User: The target ends in a glycine, the residue that carries sulfur in this protein family. It is the bacterial molybdopterin synthase sulfur carrier subunit, and the binder is an antibody Fv.

Target: MATIRIPSTMRTLTRNQADVVIPGATVREVLANLDASYPGIGSKLLDERGAVRRYVNVFLNEDDIRALSELDTPVQDSDRLTLIPAMAGG

Starting design: VH: QVQLQQSGPRLVRPSQTLSLTCAISGDSIGKTTVVWSWIRQSPSRGLEWLGRTYYRSVWLNDYAVSVKSRITVNPDTSRNQFTLQLNSVTPEDTALYYCARIKFSLSNVDYRTFYWGQGTLVTVSS VL: QSALTQPASVSGSPGQSITISCTGTSSEIGDHDYVSWYQQHPDKAPKVLLYEVSNRPSGVSSRFSGSKSGNTASLTISGLQAEDQADYHCSSLDSNYLWVFGGGTKLTVL

Structure prediction before any mutation:
Amino acid sequence: MATIRIPSTMRTLTRNQADVVIPGATVREVLANLDASYPGIGSKLLDERGAVRRYVNVFLNEDDIRALSELDTPVQDSDRLTLIPAMAGG
Amino acid sequence: QVQLQQSGPRLVRPSQTLSLTCAISGDSIGKTTVVWSWIRQSPSRGLEWLGRTYYRSVWLNDYAVSVKSRITVNPDTSRNQFTLQLNSVTPEDTALYYCARIKFSLSNVDYRTFYWGQGTLVTVSS
Amino acid sequence: QSALTQPASVSGSPGQSITISCTGTSSEIGDHDYVSWYQQHPDKAPKVLLYEVSNRPSGVSSRFSGSKSGNTASLTISGLQAEDQADYHCSSLDSNYLWVFGGGTKLTVL
Repeated sequence: MATIRIPSTMRTLTRNQADVVIPGATVREVLANLDASYPGIGSKLLDERGAVRRYVNVFLNEDDIRALSELDTPVQDSDRLTLIPAMAGG
Repeated sequence: QVQLQQSGPRLVRPSQTLSLTCAISGDSIGKTTVVWSWIRQSPSRGLEWLGRTYYRSVWLNDYAVSVKSRITVNPDTSRNQFTLQLNSVTPEDTALYYCARIKFSLSNVDYRTFYWGQGTLVTVSS
Repeated sequence: QSALTQPASVSGSPGQSITISCTGTSSEIGDHDYVSWYQQHPDKAPKVLLYEVSNRPSGVSSRFSGSKSGNTASLTISGLQAEDQADYHCSSLDSNYLWVFGGGTKLTVL
């Protein structure tokens, strides 16, 4: 189980929850389970190939998963994922 | 306090390369929570985003379609700066050029900061 | 390529509220919340007023607010003041990570 921080622009998709707890052993699995629990959020995070969208940043604790094993990065029960969508103006 | 200091020539001849530098103080160019952009402004086209560079385990670049074949944005971590190169310029490239910094926070995911440099007017003419 | 449509000019009197619109396609505005607004005084760099439709950075007056309905985003300036006379720009980020700007709106305070 990991805690996922949901930005305000996506909170209507998570029933207005800023943090949600989702099972999964990898980032891939956690994001798949997140979309299964909250339909519609997956299309804002992943492209049609299942890769993280170029403008979306996924951080495991303090690290961008691109600096780890990307979607195959292991996730532990104490871990926190932070979702940062595309930035305005840049 | 973050500052962006722009420098570069004010006059460039047609067919030459336009090169501008944006030096950063009060922040590090290599932070994963920042995006570094170039934008230009002209009376005929208004504001026009040109491209950006940012670090995500490697340096990545995105460029506007209109300039993609001619543009390069390069980070320089040793000098804490980033550059714009625009090849094969024409008078249509005459504009006020801005660099910009967009930063986000992991502790407050809705927080953004925006900072634009002072602008550099570049004239392309013979 | 789509450009965001803004009115060329708006005007208002001190104390009034005014609204500036920014219209694009569903891929530019309707399908996501990445609209930003910028204020630009003569000979100055643009200053961000709002990002992600309605988020106001630290130091920006609460007189500036933003909203979106369908493919149109709106900037509202309440309690209009003389110093609000400036150019106002909108921008968005489409699904191809391209940044697009509106044509700009000149606000005149009468």

How should I read the comparisons?

Model: Every complex here is a computed model, and every binding outcome is a prediction drawn from such models rather than a measurement. Each candidate is built on the best design so far and compared with it. Binder residues are labelled heavy or light and numbered sequentially along each chain.

User: Does heavy D110L, in CDR-H3, hurt or help binding?

Model: It is predicted to hurt. The aspartate hydrogen bonds to target S8, including its backbone, and forms a salt bridge with target R11. Leucine can do neither and only grazes target S8 and T9, which suggests that this spot needs a polar, preferably acidic partner.

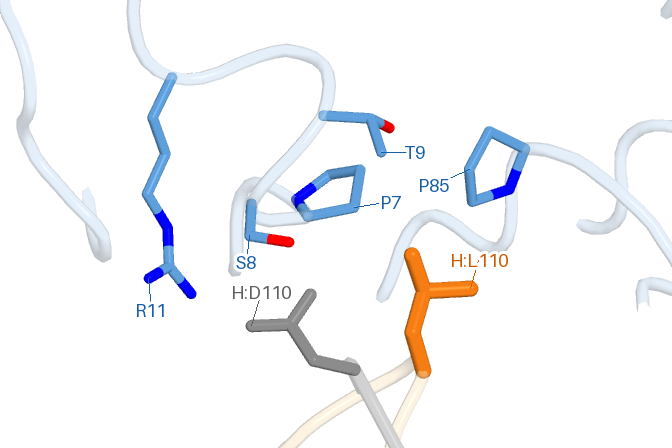
Heavy D110L near target S8, T9 and R11, with the old side chain gray, the new one orange and target residues blue. In every panel, a dashed line is a polar contact in that particular model; the description keeps to bonds found in a majority of the models.

User: How would you classify the effect of heavy L60R, in CDR-H2?

Model: Predicted binding is essentially unchanged. Leucine skims target R54, whereas arginine packs against it, bringing two positive charges together. The salt bridge from heavy R56 to target D64 also disappears. Added packing may offset these costs, and the replacement is not kept.

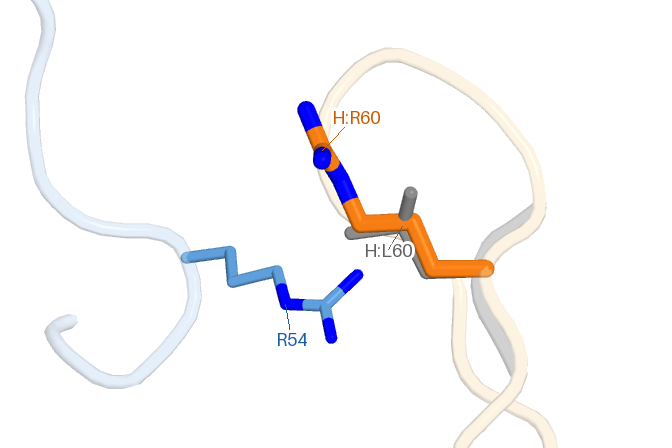
Heavy L60R beside target R54, with the old binder laid onto the new pose.

User: Do heavy I102V and V109P together enhance binding?

Model: No, modelled binding is about the same. Within CDR-H3, the new valine gains packing against target G89, while proline gives up the contacts heavy V109 makes with target P7, T82 and I84. The pair is tolerated but not kept, and the separate effects are unknown.

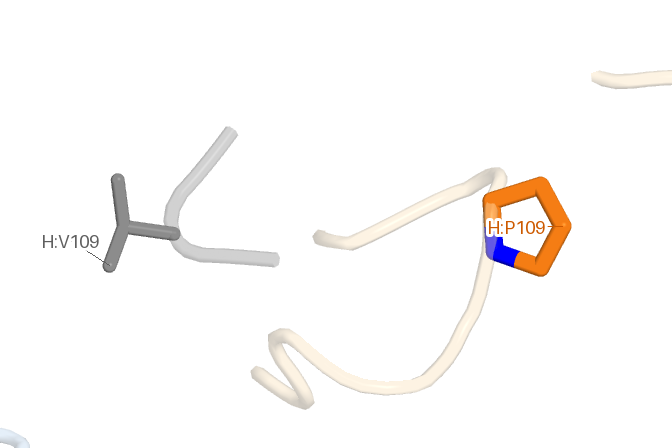
Heavy V109P, with the old binder laid onto the new pose and no target residue close enough to draw.

User: Is heavy S107R worse at binding than the best design so far?

Model: No, they are predicted to be comparable. This CDR-H3 serine lies at the edge of target R5, while arginine reaches target E62 and forms a salt bridge with target D63. The pose shifts, however, and heavy R56 loses its bonds to target N57 and D64. It looks like an even trade, so serine stays.

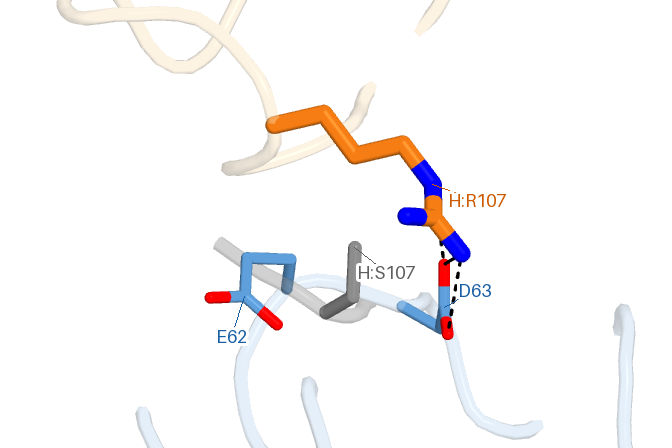
Heavy S107R near target E62 and D63, with the old binder laid onto the new pose.

User: Say whether heavy R112G hurts or helps.

Model: It hurts, by prediction. This CDR-H3 arginine makes only glancing contact with target P85, and the glycine candidate has no reliable pose, so contacts cannot explain the loss. Glycine may leave the loop too flexible.

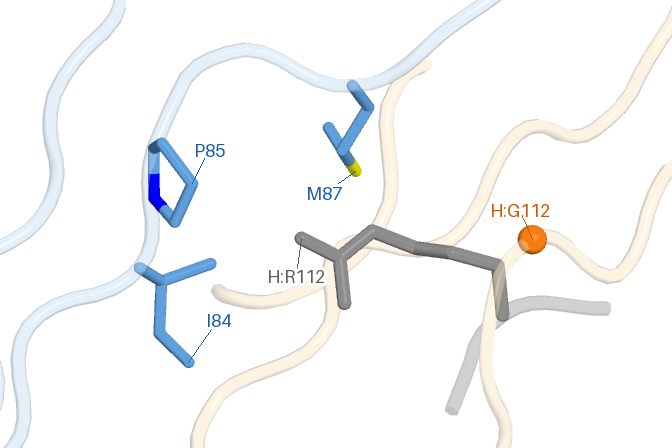
Heavy R112G laid onto the earlier pose, near target I84, P85 and M87.

User: With heavy R52E and light N55L, is binding increased, decreased or unchanged?

Model: Predicted binding is greatly decreased. Heavy R52, in CDR-H2, brushes target Y55 and G90, and light N55, in CDR-L2, brushes target S8. The candidate cannot be placed with confidence. An acid near the target's terminal carboxylate could be repelled, but neither replacement is tested alone.

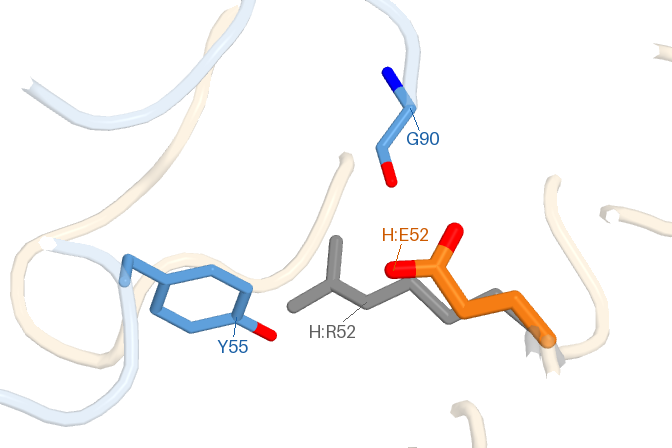
Heavy R52E laid onto the earlier pose, near target Y55 and G90.

User: Does light Y97G, in CDR-L3, enhance binding?

Model: Yes, it enhances predicted binding and is carried forward. Tyrosine rests against target Y55, while glycine scarcely reaches target R54. Elsewhere, some contacts go, but heavy Y54 gains a hydrogen bond to target R66 and heavy L106 gains packing with target I84. Removing the ring may let the other loops settle better.

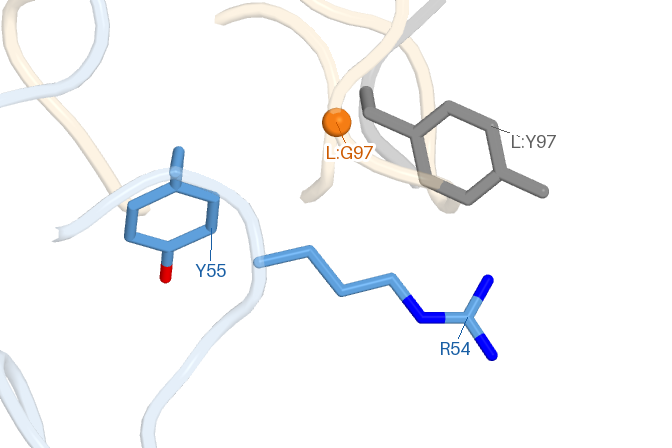
Light Y97G beside target R54 and Y55.

User: Is light W99Q, in the same loop, worse than that design?

Model: No, it is predicted to bind better, and it joins light G97 in the best design so far. Both side chains pack against target A88 and G89, but glutamine adds a hydrogen bond to the backbone of the latter. A glycine-rich tail offers mostly backbone, which probably suits a slim amide.

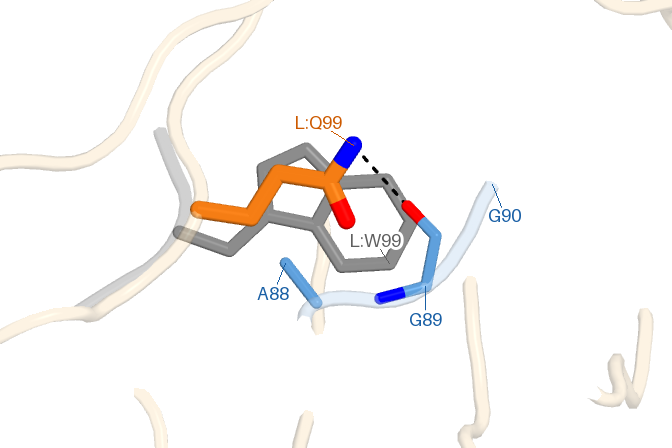
Light W99Q beside target A88, G89 and G90.

User: Do light D94W and N96D, also in CDR-L3, hurt or help?

Model: Together they are expected to hurt. Light D94 grazes target Y55, and tryptophan finds no lasting contact. Light N96 packs and hydrogen bonds with target R54, whereas aspartate hardly engages it despite the complementary charge. That lost bond is a plausible cause, though the tryptophan may contribute.

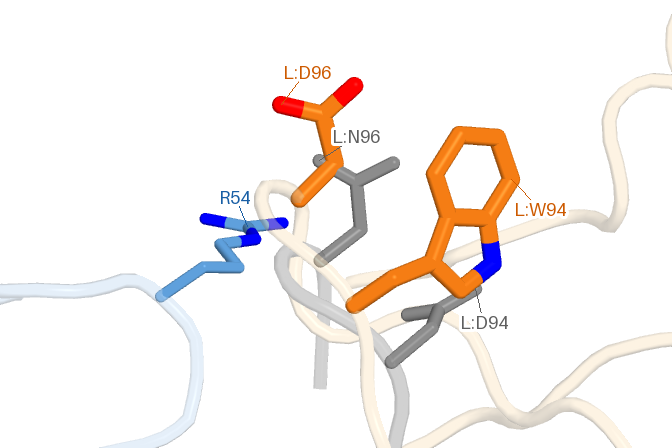
Light N96D and D94W with target R54.

User: Classify the effect of heavy F104R with light G97N.

Model: Computed binding is sharply decreased, and no dependable pose emerges. Heavy F104, in CDR-H3, sits on the hydrophobic patch of target F59, I84 and M87, where a charge would seem unwelcome. Light G97 lies just within reach of target R54 and Y55. This pair alone cannot show which replacement is responsible.

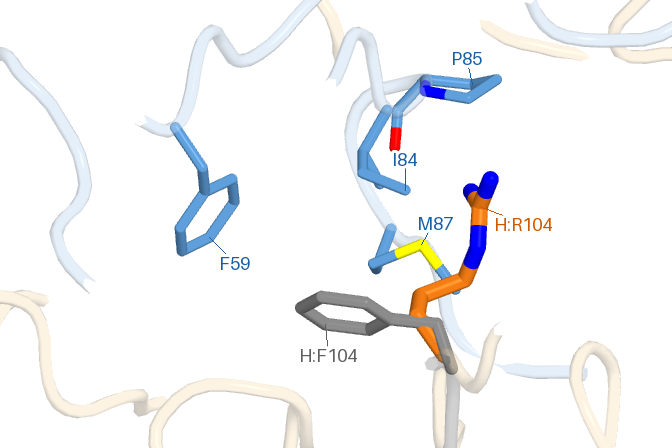
Heavy F104R laid onto the earlier pose, near target F59, I84, P85 and M87.

User: Does the candidate with light L93Y and G97D enhance binding?

Model: No, it reduces predicted binding. Tyrosine meets target A86 as leucine does, and aspartate adds packing against target R54 and Y55. Yet light Y38 and Q99 both lose hydrogen bonds to the backbone of target G89. Extra bulk in CDR-L3 may disturb the hold on the tail, through either replacement or both.

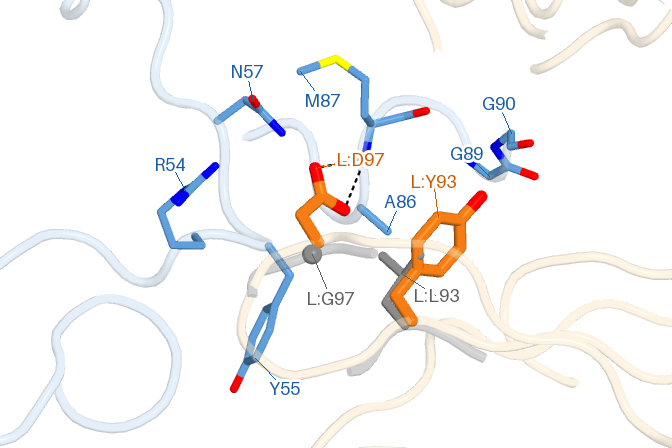
Light G97D and L93Y among target R54, Y55, A86, M87 and G89.

User: Is light G97N alone worse than the best design so far?

Model: Yes, it is predicted to be far worse. Unlike glycine, asparagine packs against target R54 and bonds to its backbone, but heavy Y54 loses its hold on target R66. Glycine also outranks tyrosine here, so its small size or backbone freedom probably matters. Since this replacement causes a large drop alone, the earlier pair proves nothing about heavy F104R.

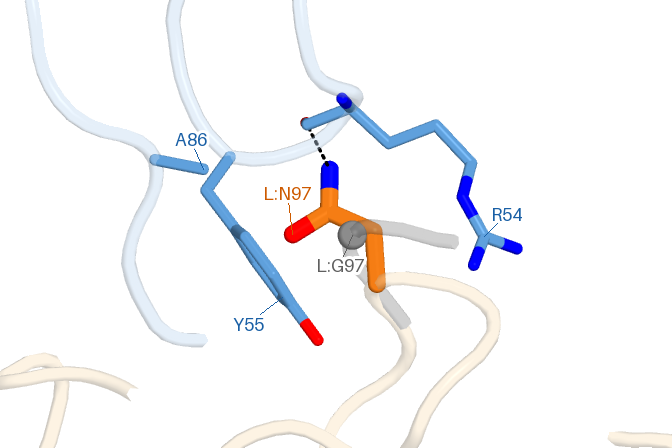
Light G97N near target R54, Y55 and A86.

User: Does light E52Y, in CDR-L2, hurt or help?

Model: It hurts badly in the prediction. Glutamate packs against target T9, and tyrosine keeps that contact while adding target P85. Farther off, packing is lost between heavy Y54 and target R66, and between heavy I102 and target A88. The ring may unsettle the fit, but these changes do not fully explain so large a drop.

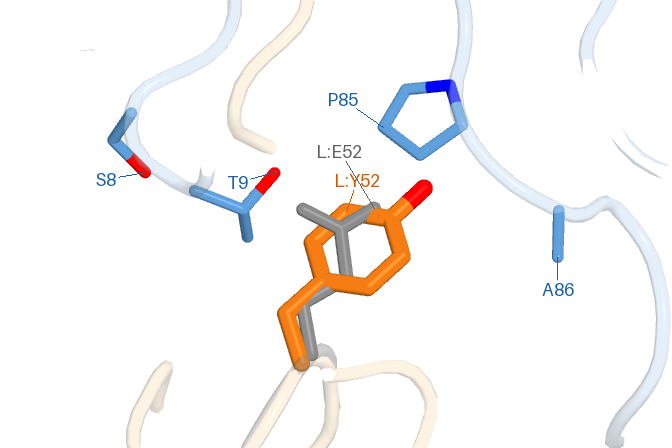
Light E52Y near target S8, T9, P85 and A86.

User: Is binding increased, decreased or unchanged with heavy V35M, in CDR-H1?

Model: It is decreased in the model. Valine sits against target M87, while the longer methionine only skims it, and heavy Y54 and I102 again lose packing. A compact, branched side chain seems to fit better beside the tail.

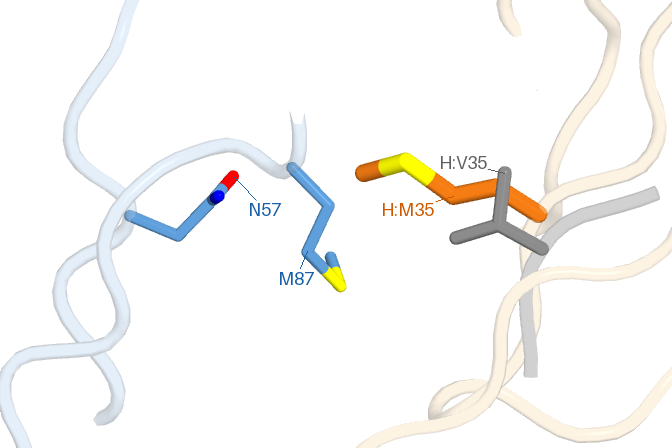
Heavy V35M near target N57 and M87.

User: Do heavy L60H and S107E together enhance binding?

Model: Yes, predicted binding improves, and both are kept. Histidine, like leucine, only brushes target R66. Glutamate trades serine's faint contact with target R5 for a place near the like-charged target E62, so local contacts do not explain the gain. The tail's contacts rearrange: heavy V35 now meets target A88 and G89, and heavy R52 bonds to the backbone of target A86. That may help, but neither replacement can take the credit alone.

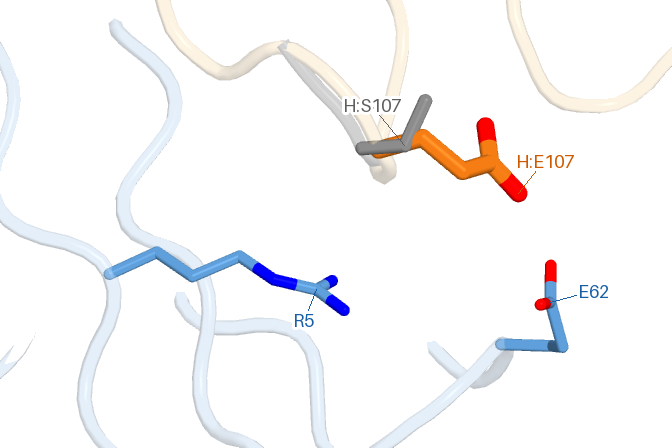
Heavy S107E near target R5 and E62.

User: Which design is best overall?

Model: The one carrying heavy L60H and S107E with light Y97G and W99Q. It is predicted to bind far better than the start, and its interface is modelled with confidence.

Final design: VH: QVQLQQSGPRLVRPSQTLSLTCAISGDSIGKTTVVWSWIRQSPSRGLEWLGRTYYRSVWHNDYAVSVKSRITVNPDTSRNQFTLQLNSVTPEDTALYYCARIKFSLENVDYRTFYWGQGTLVTVSS VL: QSALTQPASVSGSPGQSITISCTGTSSEIGDHDYVSWYQQHPDKAPKVLLYEVSNRPSGVSSRFSGSKSGNTASLTISGLQAEDQADYHCSSLDSNGLQVFGGGTKLTVL

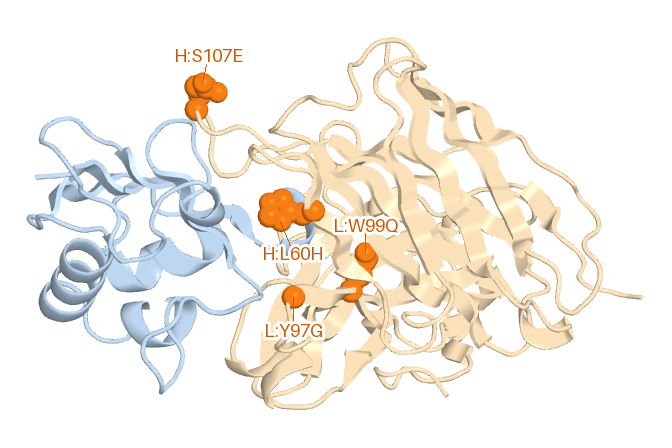
The whole final complex, with the target pale blue, the binder pale orange and side chains that differ from the start as orange spheres.

User: What does this target want from a binder?

Model: The predictions favor a close fit around the target's tail, from P85 to G90, with compact valine at heavy 35, glutamine at light 99 and arginine at heavy 112. Heavy R52 also bonds to the tail, though its contribution is not isolated. Nearby, they favor glycine at light 97.

Away from the tail, they favor aspartate at heavy 110, facing target S8 and R11. In the final model, hydrophobic heavy F104 and L106 cover the patch around target F59, while polar heavy Y54 and light N96 hydrogen bond to target R66 and R54, respectively.

The predictions argue against leucine at heavy 110, glycine at heavy 112, and larger side chains at heavy 35, light 52 or light 97. A new local contact often comes with losses elsewhere, so judge each replacement across the whole interface.